The BrnT family toxin posed a problem of mixed chemistry. Its binding site combined nonpolar side chains on β-strands with lysines, arginines and acidic residues, so a partner had to cover an oily surface without stranding charges away from water. The partner studied here was a 121-residue nanobody, numbered sequentially along its chain and not by an antibody convention. Every structure and binding outcome described was computed, and none was measured.

Target sequence: MRITEIIWKERVVEKIAGKHGVSVAEVEEALLSSPVVRKMVKGRVHGEDLYAALAQISSGRYLIVFFINKKRGMALPISARDMDRAERNYYGGHK

Starting nanobody: QVQLVESGGGMVQPGGSLRLSCAASGFTVKDNAMSWVRRAPGKGPEWVSTILPNDDLTSYAESVEGRFTISRDNAKNTLYLQMNSLKPEDTALYYCAKAEIRFFQFRIEYWGQGTQVTVSS

Structure prediction before any mutation:
């Protein structure tokens, strides 16, 4: 999967900054790099499923971004945070 | 303080309908993953449905797909489960849950007290 554009909702920006200390720039770097991507949940709307992207960004931070695939390379983030240990292990085995 | 209060359960005949409600306080339903989980007599918890934050992406267990609909009213900070075409096997205590999205599974952070649904002739 290749992500080329990111659609932001204001409340997601506020939530990830306030709850997890994650910026828009960090999420965009993670998604626009070569993240390890996994399909999480099949959505009711065909082709708009939930995915998770795992990436280590240039600062060294390990991020997981949950997003809805809007097709044609568009992603709609719904959450982002630091990876936990199991997620980092998975990332190391699949990058 | 997070609180989840389920209501709307009751006794119905097979083929009937019920609408469950879950009033939430201490957090914003719109911004969180929310789930319905049920516990039938003699069985462990069974995931029923999840609604994701901010975009109303919904997912359902195969056993209820096409019959149940999860929704929310952001103005009332309330989660709903519309249950149609009810069957005796839907008899259970239904819990509203605040969930956290984890890479390997959803994690339940908080539960309500549950509301009983009984489907029998």
């Amino acid at each position: 999967m290749r992500i080329t554009e990111i659609i932001w909702k204001e409340r997601v920006v506020e939530k990830i900054a306030g709850k997890h200390g994650v910026s828009v720039a960090e999420v965009e770097e993670a998604l626009l790099s070569s993240p390890v991507v996994r399909k999480m949940v099949k959505g009711r709307v065909h082709g708009e499923d939930l995915y998770a992207a795992l990436a280590q960004i240039s600062s060294g931070r390990y991020l997981i971004v949950f997003f809805i695939n809007k097709k044609r390379g568009m992603a709609l983030p719904i959450s982002a945070r630091d990876m936990d240990r199991a997620e980092r292990n998975y990332y190391g085995g699949h990058k | 303080q997070v609180q989840l209060v389920e209501s709307g359960g009751g006794m119905v005949q097979p083929g009937g309908s019920l609408r469950l409600s879950c009033a939430a306080s201490g957090f914003t339903v719109k911004d969180n993953a929310m789930s319905w989980v049920r516990r039938a007599p003699g069985k462990g918890p069974e995931w029923v449905s999840t609604i994701l934050p901010n975009d109303d992406l919904t997912s359902y267990a195969e056993s209820v797909e096409g019959r149940f609909t999860i929704s929310r009213d952001n103005a009332k900070n309330t989660l709903y489960l519309q249950m149609n075409s009810l069957k005796p096997e839907d008899t259970a205590l239904y819990y509203c849950a605040k969930a956290e999205i984890r890479f390997f599974q959803f994690r339940i952070e908080y539960w309500g007290q549950g509301t009983q649904v009984t489907v029998s002739s």

Each variant carried one edit to the parent sequence, the best design up to that point. An edit was carried forward only if it improved the prediction.

The first edit, phenylalanine 103 to tryptophan in the binder's CDR3 loop, had a strongly unfavorable effect on predicted binding. Phe103 had nestled among the target's Arg38, Ala52, Leu54, Ile64, Glu87 and Tyr90, with a backbone hydrogen bond to Arg38. With tryptophan, no reliable binding geometry emerged, perhaps because the indole was too large for this pocket.

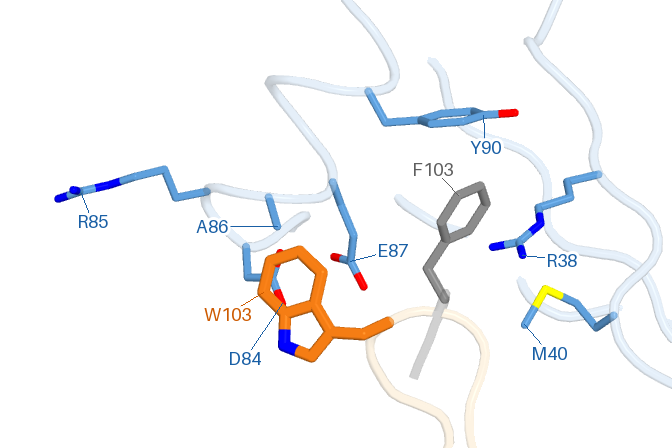
Phenylalanine 103 (old side chain, gray) to tryptophan (new, orange), overlaid on the parent pose near target Arg38, Glu87 and Tyr90 (blue). Each close-up shows one of several predicted models, with close polar atoms joined by dashes; the text goes by what most predictions agree on, which may be fewer bonds.

Changing phenylalanine 104 to isoleucine greatly reduced predicted binding. The ring had rested against the target's helical Ala86, Glu87 and Tyr90, and the variant could not be placed with confidence. A shorter, branched side chain may have covered that surface poorly.

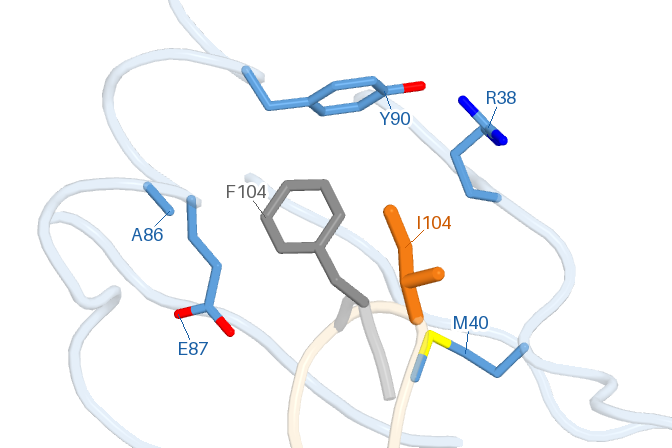
Phenylalanine 104 to isoleucine, beside target Ala86, Glu87 and Tyr90.

Phenylalanine 103 to leucine gave the target a tighter predicted partner, which became the parent sequence. Leu103 kept the pocket contacts except target Ala52 and added a backbone hydrogen bond to Glu87. Nearby, binder Ile101 gained a backbone hydrogen bond to target Arg81, and binder Phe104 reached target Arg38. The smaller hydrophobe seemingly let the loop settle more closely.

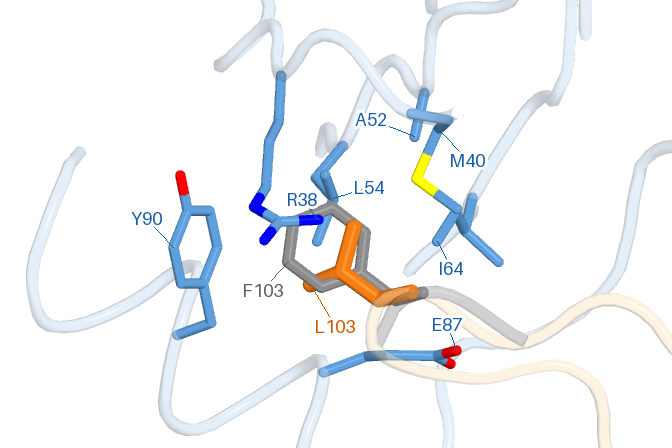
Phenylalanine 103 to leucine, among target Arg38, Leu54, Ile64, Glu87 and Tyr90.

Computationally, the binder carrying glutamate 100 to tryptophan bound far less well than the parent sequence. Glu100, also in CDR3, had only grazed target Arg81, yet its replacement left no dependable complex. So slight a contact did not explain the loss, although added bulk or lost charge could have mattered.

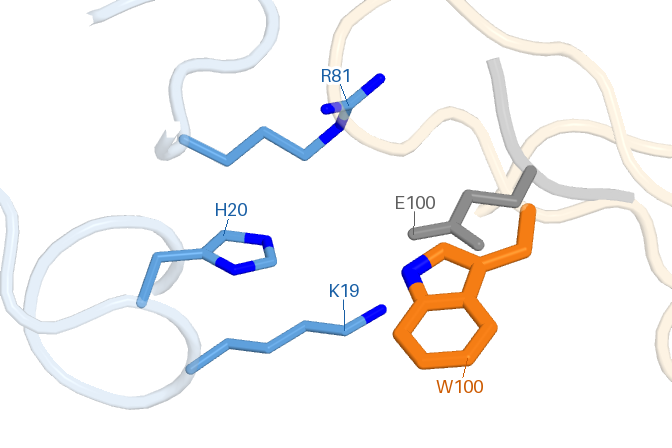
Glutamate 100 to tryptophan, overlaid on the parent pose near target Lys19, His20 and Arg81.

Once phenylalanine 106 was changed to leucine, the binder was predicted to hold the target much more loosely. This CDR3 ring had lain against target Val41, and without it the binding mode became uncertain. Leucine preserved nonpolar character, suggesting that the ring's size or shape mattered.

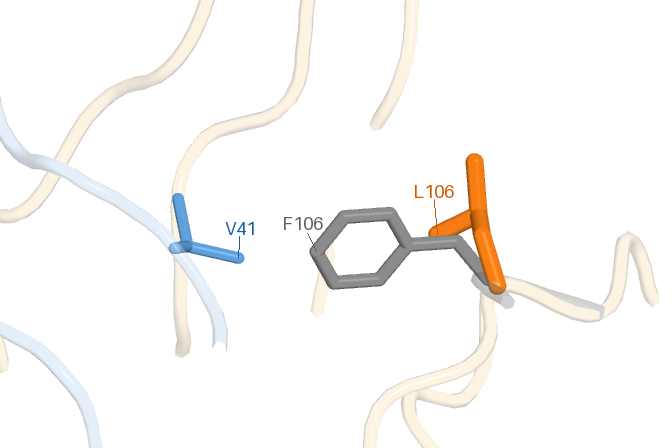
Phenylalanine 106 to leucine, overlaid on the parent pose beside target Val41.

For glutamate 100 to tyrosine, predicted association was heavily disfavored relative to the parent sequence. As with tryptophan, an aromatic ring replaced the carboxylate near target Arg81, and no credible arrangement of the two proteins resulted.

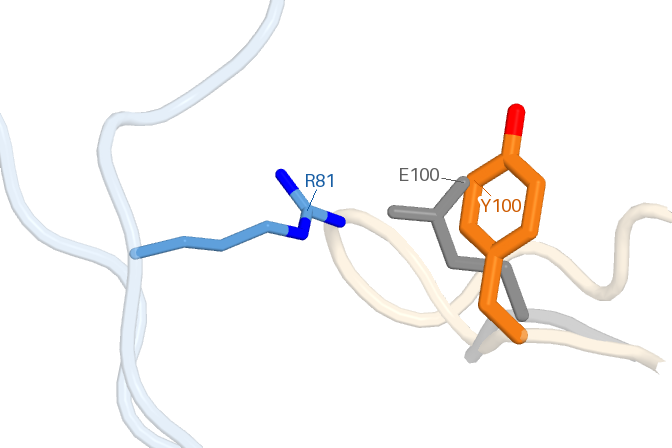
Glutamate 100 to tyrosine, overlaid on the parent pose beside target Arg81.

Arginine 102 to asparagine, in CDR3, had a sharply unfavorable computed effect. Arg102 had lain against target Arg81, despite their like charges, and formed a salt bridge with target Asp84. Asparagine merely brushed these residues, while binder Phe104 shifted from target Arg38 to Glu87. Arginine's reach and ion pairing apparently outweighed the repulsion.

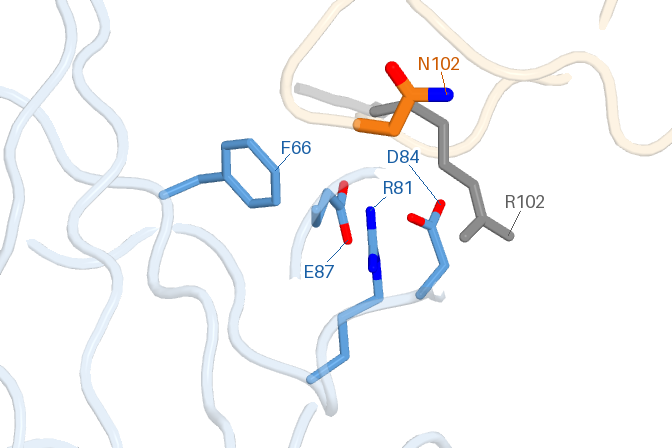
Arginine 102 to asparagine, with target Phe66, Arg81, Asp84 and Glu87.

Editing isoleucine 101 to glycine severely reduced modelled binding. Ile101 had contacted the target's Phe66 and Ile78 while hydrogen bonding through the backbone to Arg81. The variant had no well-defined placement, plausibly because glycine both uncovered the nonpolar patch and loosened CDR3.

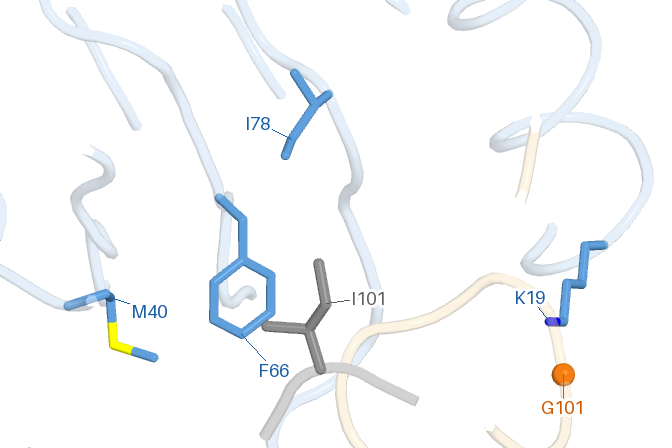
Isoleucine 101 to glycine, overlaid on the parent pose near target Phe66 and Ile78.

Leucine 103 to arginine made the nanobody a far looser partner in the prediction, with no trustworthy bound geometry. Leucine had fitted against the target's Leu54, Ile64 and Tyr90, where a long, charged side chain would probably be costly to bury. Taken together, the residues tried at this position pointed to a hydrophobic pocket of limited size.

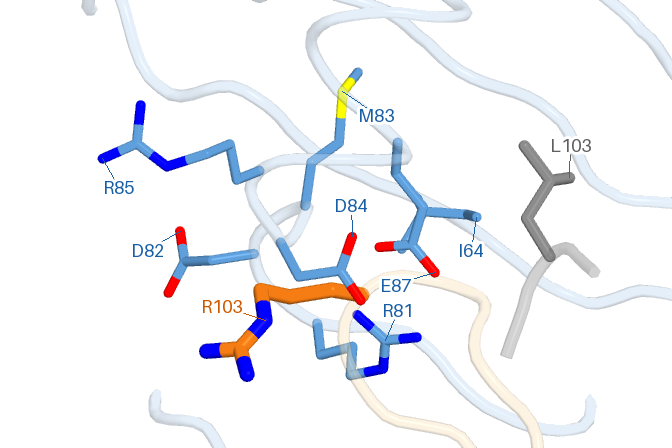
Leucine 103 to arginine, overlaid on the parent pose near target Ile64, Asp84 and Glu87.

With arginine 102 changed to histidine, computed binding compared very poorly with that of the parent sequence, and the complex could not be modelled reliably. Histidine is shorter and mostly neutral, so, like asparagine, it presumably could not replace the salt bridge to target Asp84.

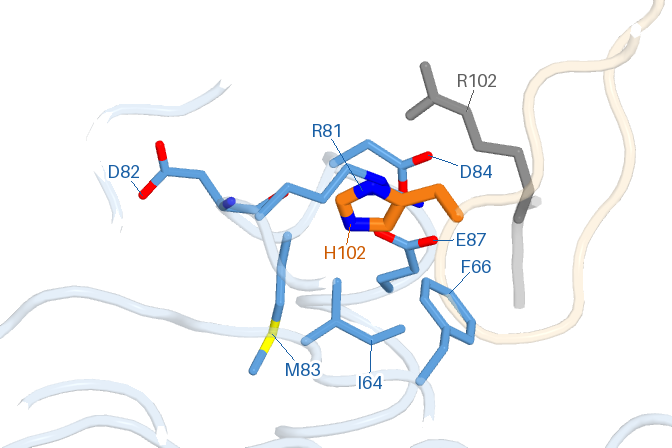
Arginine 102 to histidine, overlaid on the parent pose near target Arg81 and Asp84.

After the CDR1 edit of lysine 30 to tyrosine, the nanobody was predicted to bind much more tightly, and this variant became the parent sequence. Lys30 had pressed against target Arg11, bringing positive charges together. Tyrosine kept the contact without the charge, which likely relieved repulsion. Elsewhere, binder Trp47 met target Lys42, and binder Asn54 gained contact with target Val12 and a hydrogen bond to Lys15.

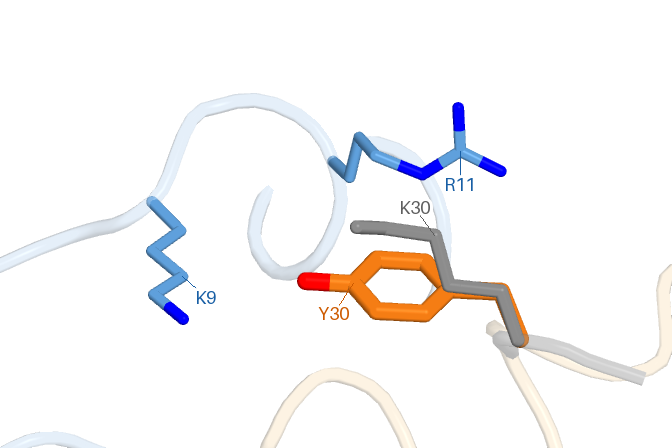
Lysine 30 to tyrosine, beside target Lys9 and Arg11.

For asparagine 54 to aspartate, in CDR2, modelled association was disfavored. Aspartate retained the backbone hydrogen bond to target Lys9 and the contact with Val12, and traded a hydrogen bond to Lys15 for salt bridges with Arg11 and Lys15. Binder Asp55 also paired with target Lys9. However, binder Thr58 lost its main-chain hydrogen bond to target His46, and binder Trp47 and Ser59 parted from target Gly43 and Val45. The new ion pairs may have come at the expense of fit elsewhere.

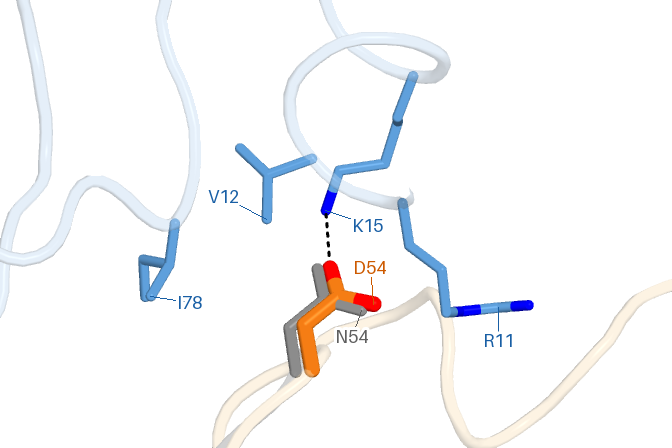
Asparagine 54 to aspartate, with target Arg11, Val12 and Lys15.

Aspartate 55 to valine, also in CDR2, had a favorable predicted effect and was carried forward. Asp55 had touched target Ile68 while lying near the like charge of Glu48. Valine contacted both Ile68 and Ile78, and binder Ser59 gained a hydrogen bond to the backbone of target Lys42. A small hydrophobe appeared to suit these isoleucines better than a carboxylate did.

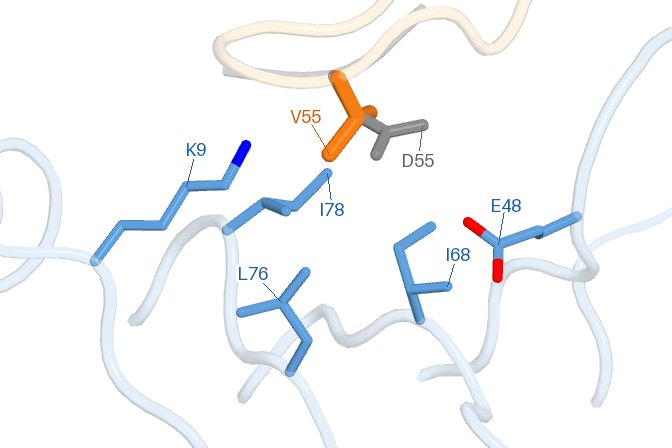
Aspartate 55 to valine, near target Glu48, Ile68 and Ile78.

Changing isoleucine 101 to leucine did essentially nothing to predicted binding, so isoleucine stayed. Both isomers contacted target Phe66 and made the backbone hydrogen bond to Arg81. Set beside the glycine variant, this suggested that nonpolar volume mattered more than branching.

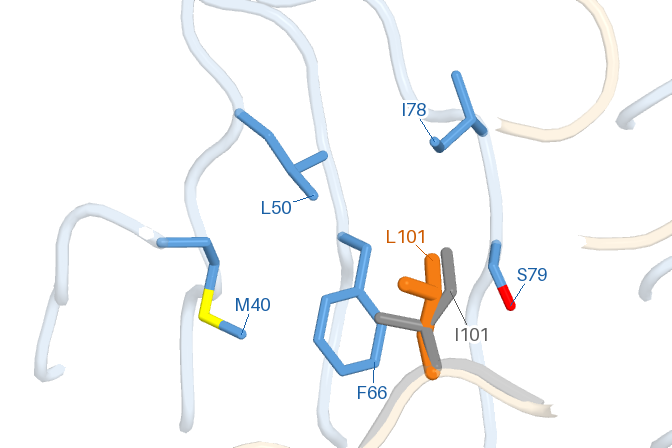
Isoleucine 101 to leucine, with target Met40, Phe66 and Ile78.

Glutamate 100 to aspartate offered the target a partner of about the same predicted affinity, and glutamate was retained. In this parent sequence Glu100 formed a salt bridge with target Arg81, whereas the shorter aspartate made no persistent contact. The bridge itself therefore seemed dispensable.

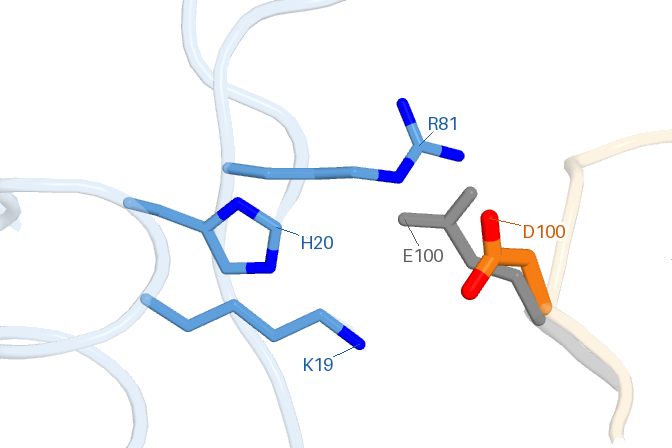
Glutamate 100 to aspartate, near target Lys19, His20 and Arg81.

When glutamate 100 to tyrosine was repeated, now alongside Tyr30 and Val55, the variant was computed to bind far less well than the parent sequence. Tyrosine found no lasting contact to replace the bridge to target Arg81, and binder Val55 left target Ile68, although other binder residues gained some packing. Since aspartate had lost the same bridge harmlessly, the likelier cause was aromatic bulk or the removal of negative charge from a basic neighborhood.

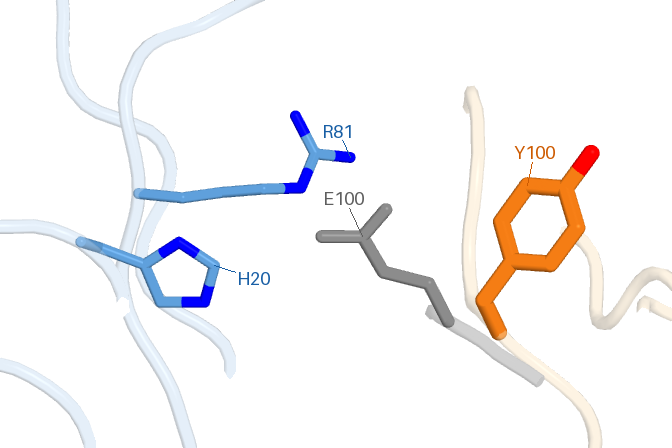
Glutamate 100 to tyrosine, beside target His20 and Arg81.

Once aspartate 31 in CDR1 was changed to tryptophan, the binder was expected to hold the target more loosely. Asp31 had formed a salt bridge with target Arg11 and leaned on Lys15. Tryptophan kept the backbone hydrogen bond to Lys15 but only rested against Arg11, which lost contact with binder Tyr30. Binder Asn54 also lost its hydrogen bond to Lys15. Gains elsewhere, including a salt bridge from binder Glu109 to target Lys19, apparently did not compensate.

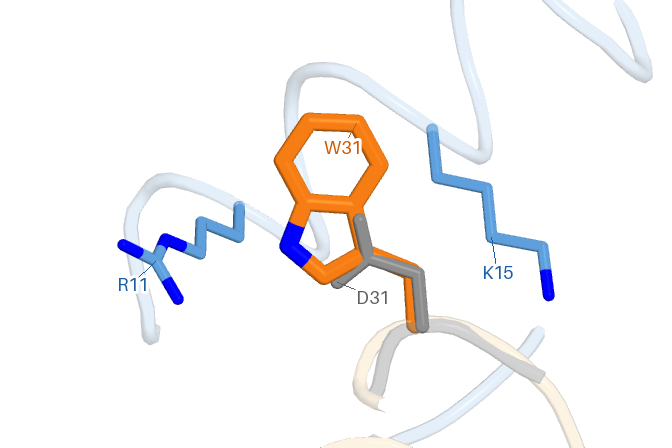
Aspartate 31 to tryptophan, beside target Arg11 and Lys15.

The best design overall combined phenylalanine 103 to leucine, lysine 30 to tyrosine and aspartate 55 to valine. It was predicted to bind far better than the starting nanobody, through a confidently modelled interface.

Final nanobody: QVQLVESGGGMVQPGGSLRLSCAASGFTVYDNAMSWVRRAPGKGPEWVSTILPNVDLTSYAESVEGRFTISRDNAKNTLYLQMNSLKPEDTALYYCAKAEIRLFQFRIEYWGQGTQVTVSS

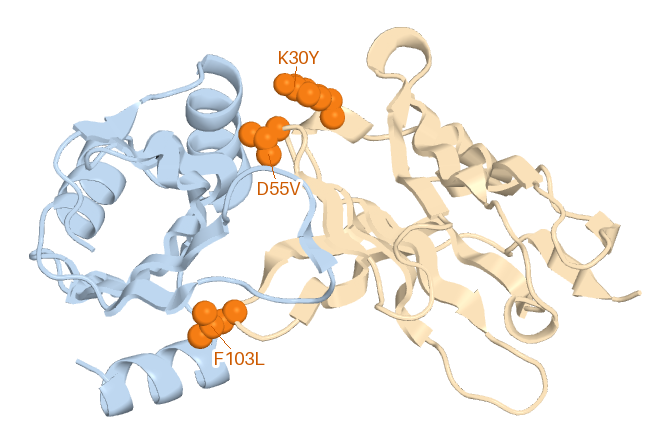
The final complex, with the target in pale blue, the binder in pale orange and the side chains that differ from the start as orange spheres.

The predictions favored a binder anchored by CDR3. That meant an aliphatic residue at 101 against target Phe66, leucine at 103 in the pocket lined by target Leu54, Ile64 and Tyr90, and phenylalanines at 104 and 106. Beside these, they favored arginine at 102 to reach target Asp84 and either acidic residue at 100. In CDR1, tyrosine at 30 and aspartate at 31 suited the target helix bearing Arg11 and Lys15. In CDR2, neutral asparagine was preferred at 54, and valine at 55 against target Ile68 and Ile78. Binder Thr58 and Tyr60 added main-chain hydrogen bonds to target His46 and Arg44, although neither position was varied.

The predictions disfavored aromatic residues at 100, glycine at 101, shorter neutral residues at 102, excess bulk or positive charge at 103, and loss of the rings at 104 and 106. They also weighed against like charges facing the target at 30 and 55, tryptophan at 31, and extra salt bridges at 54 when these came with the loss of backbone pairing elsewhere.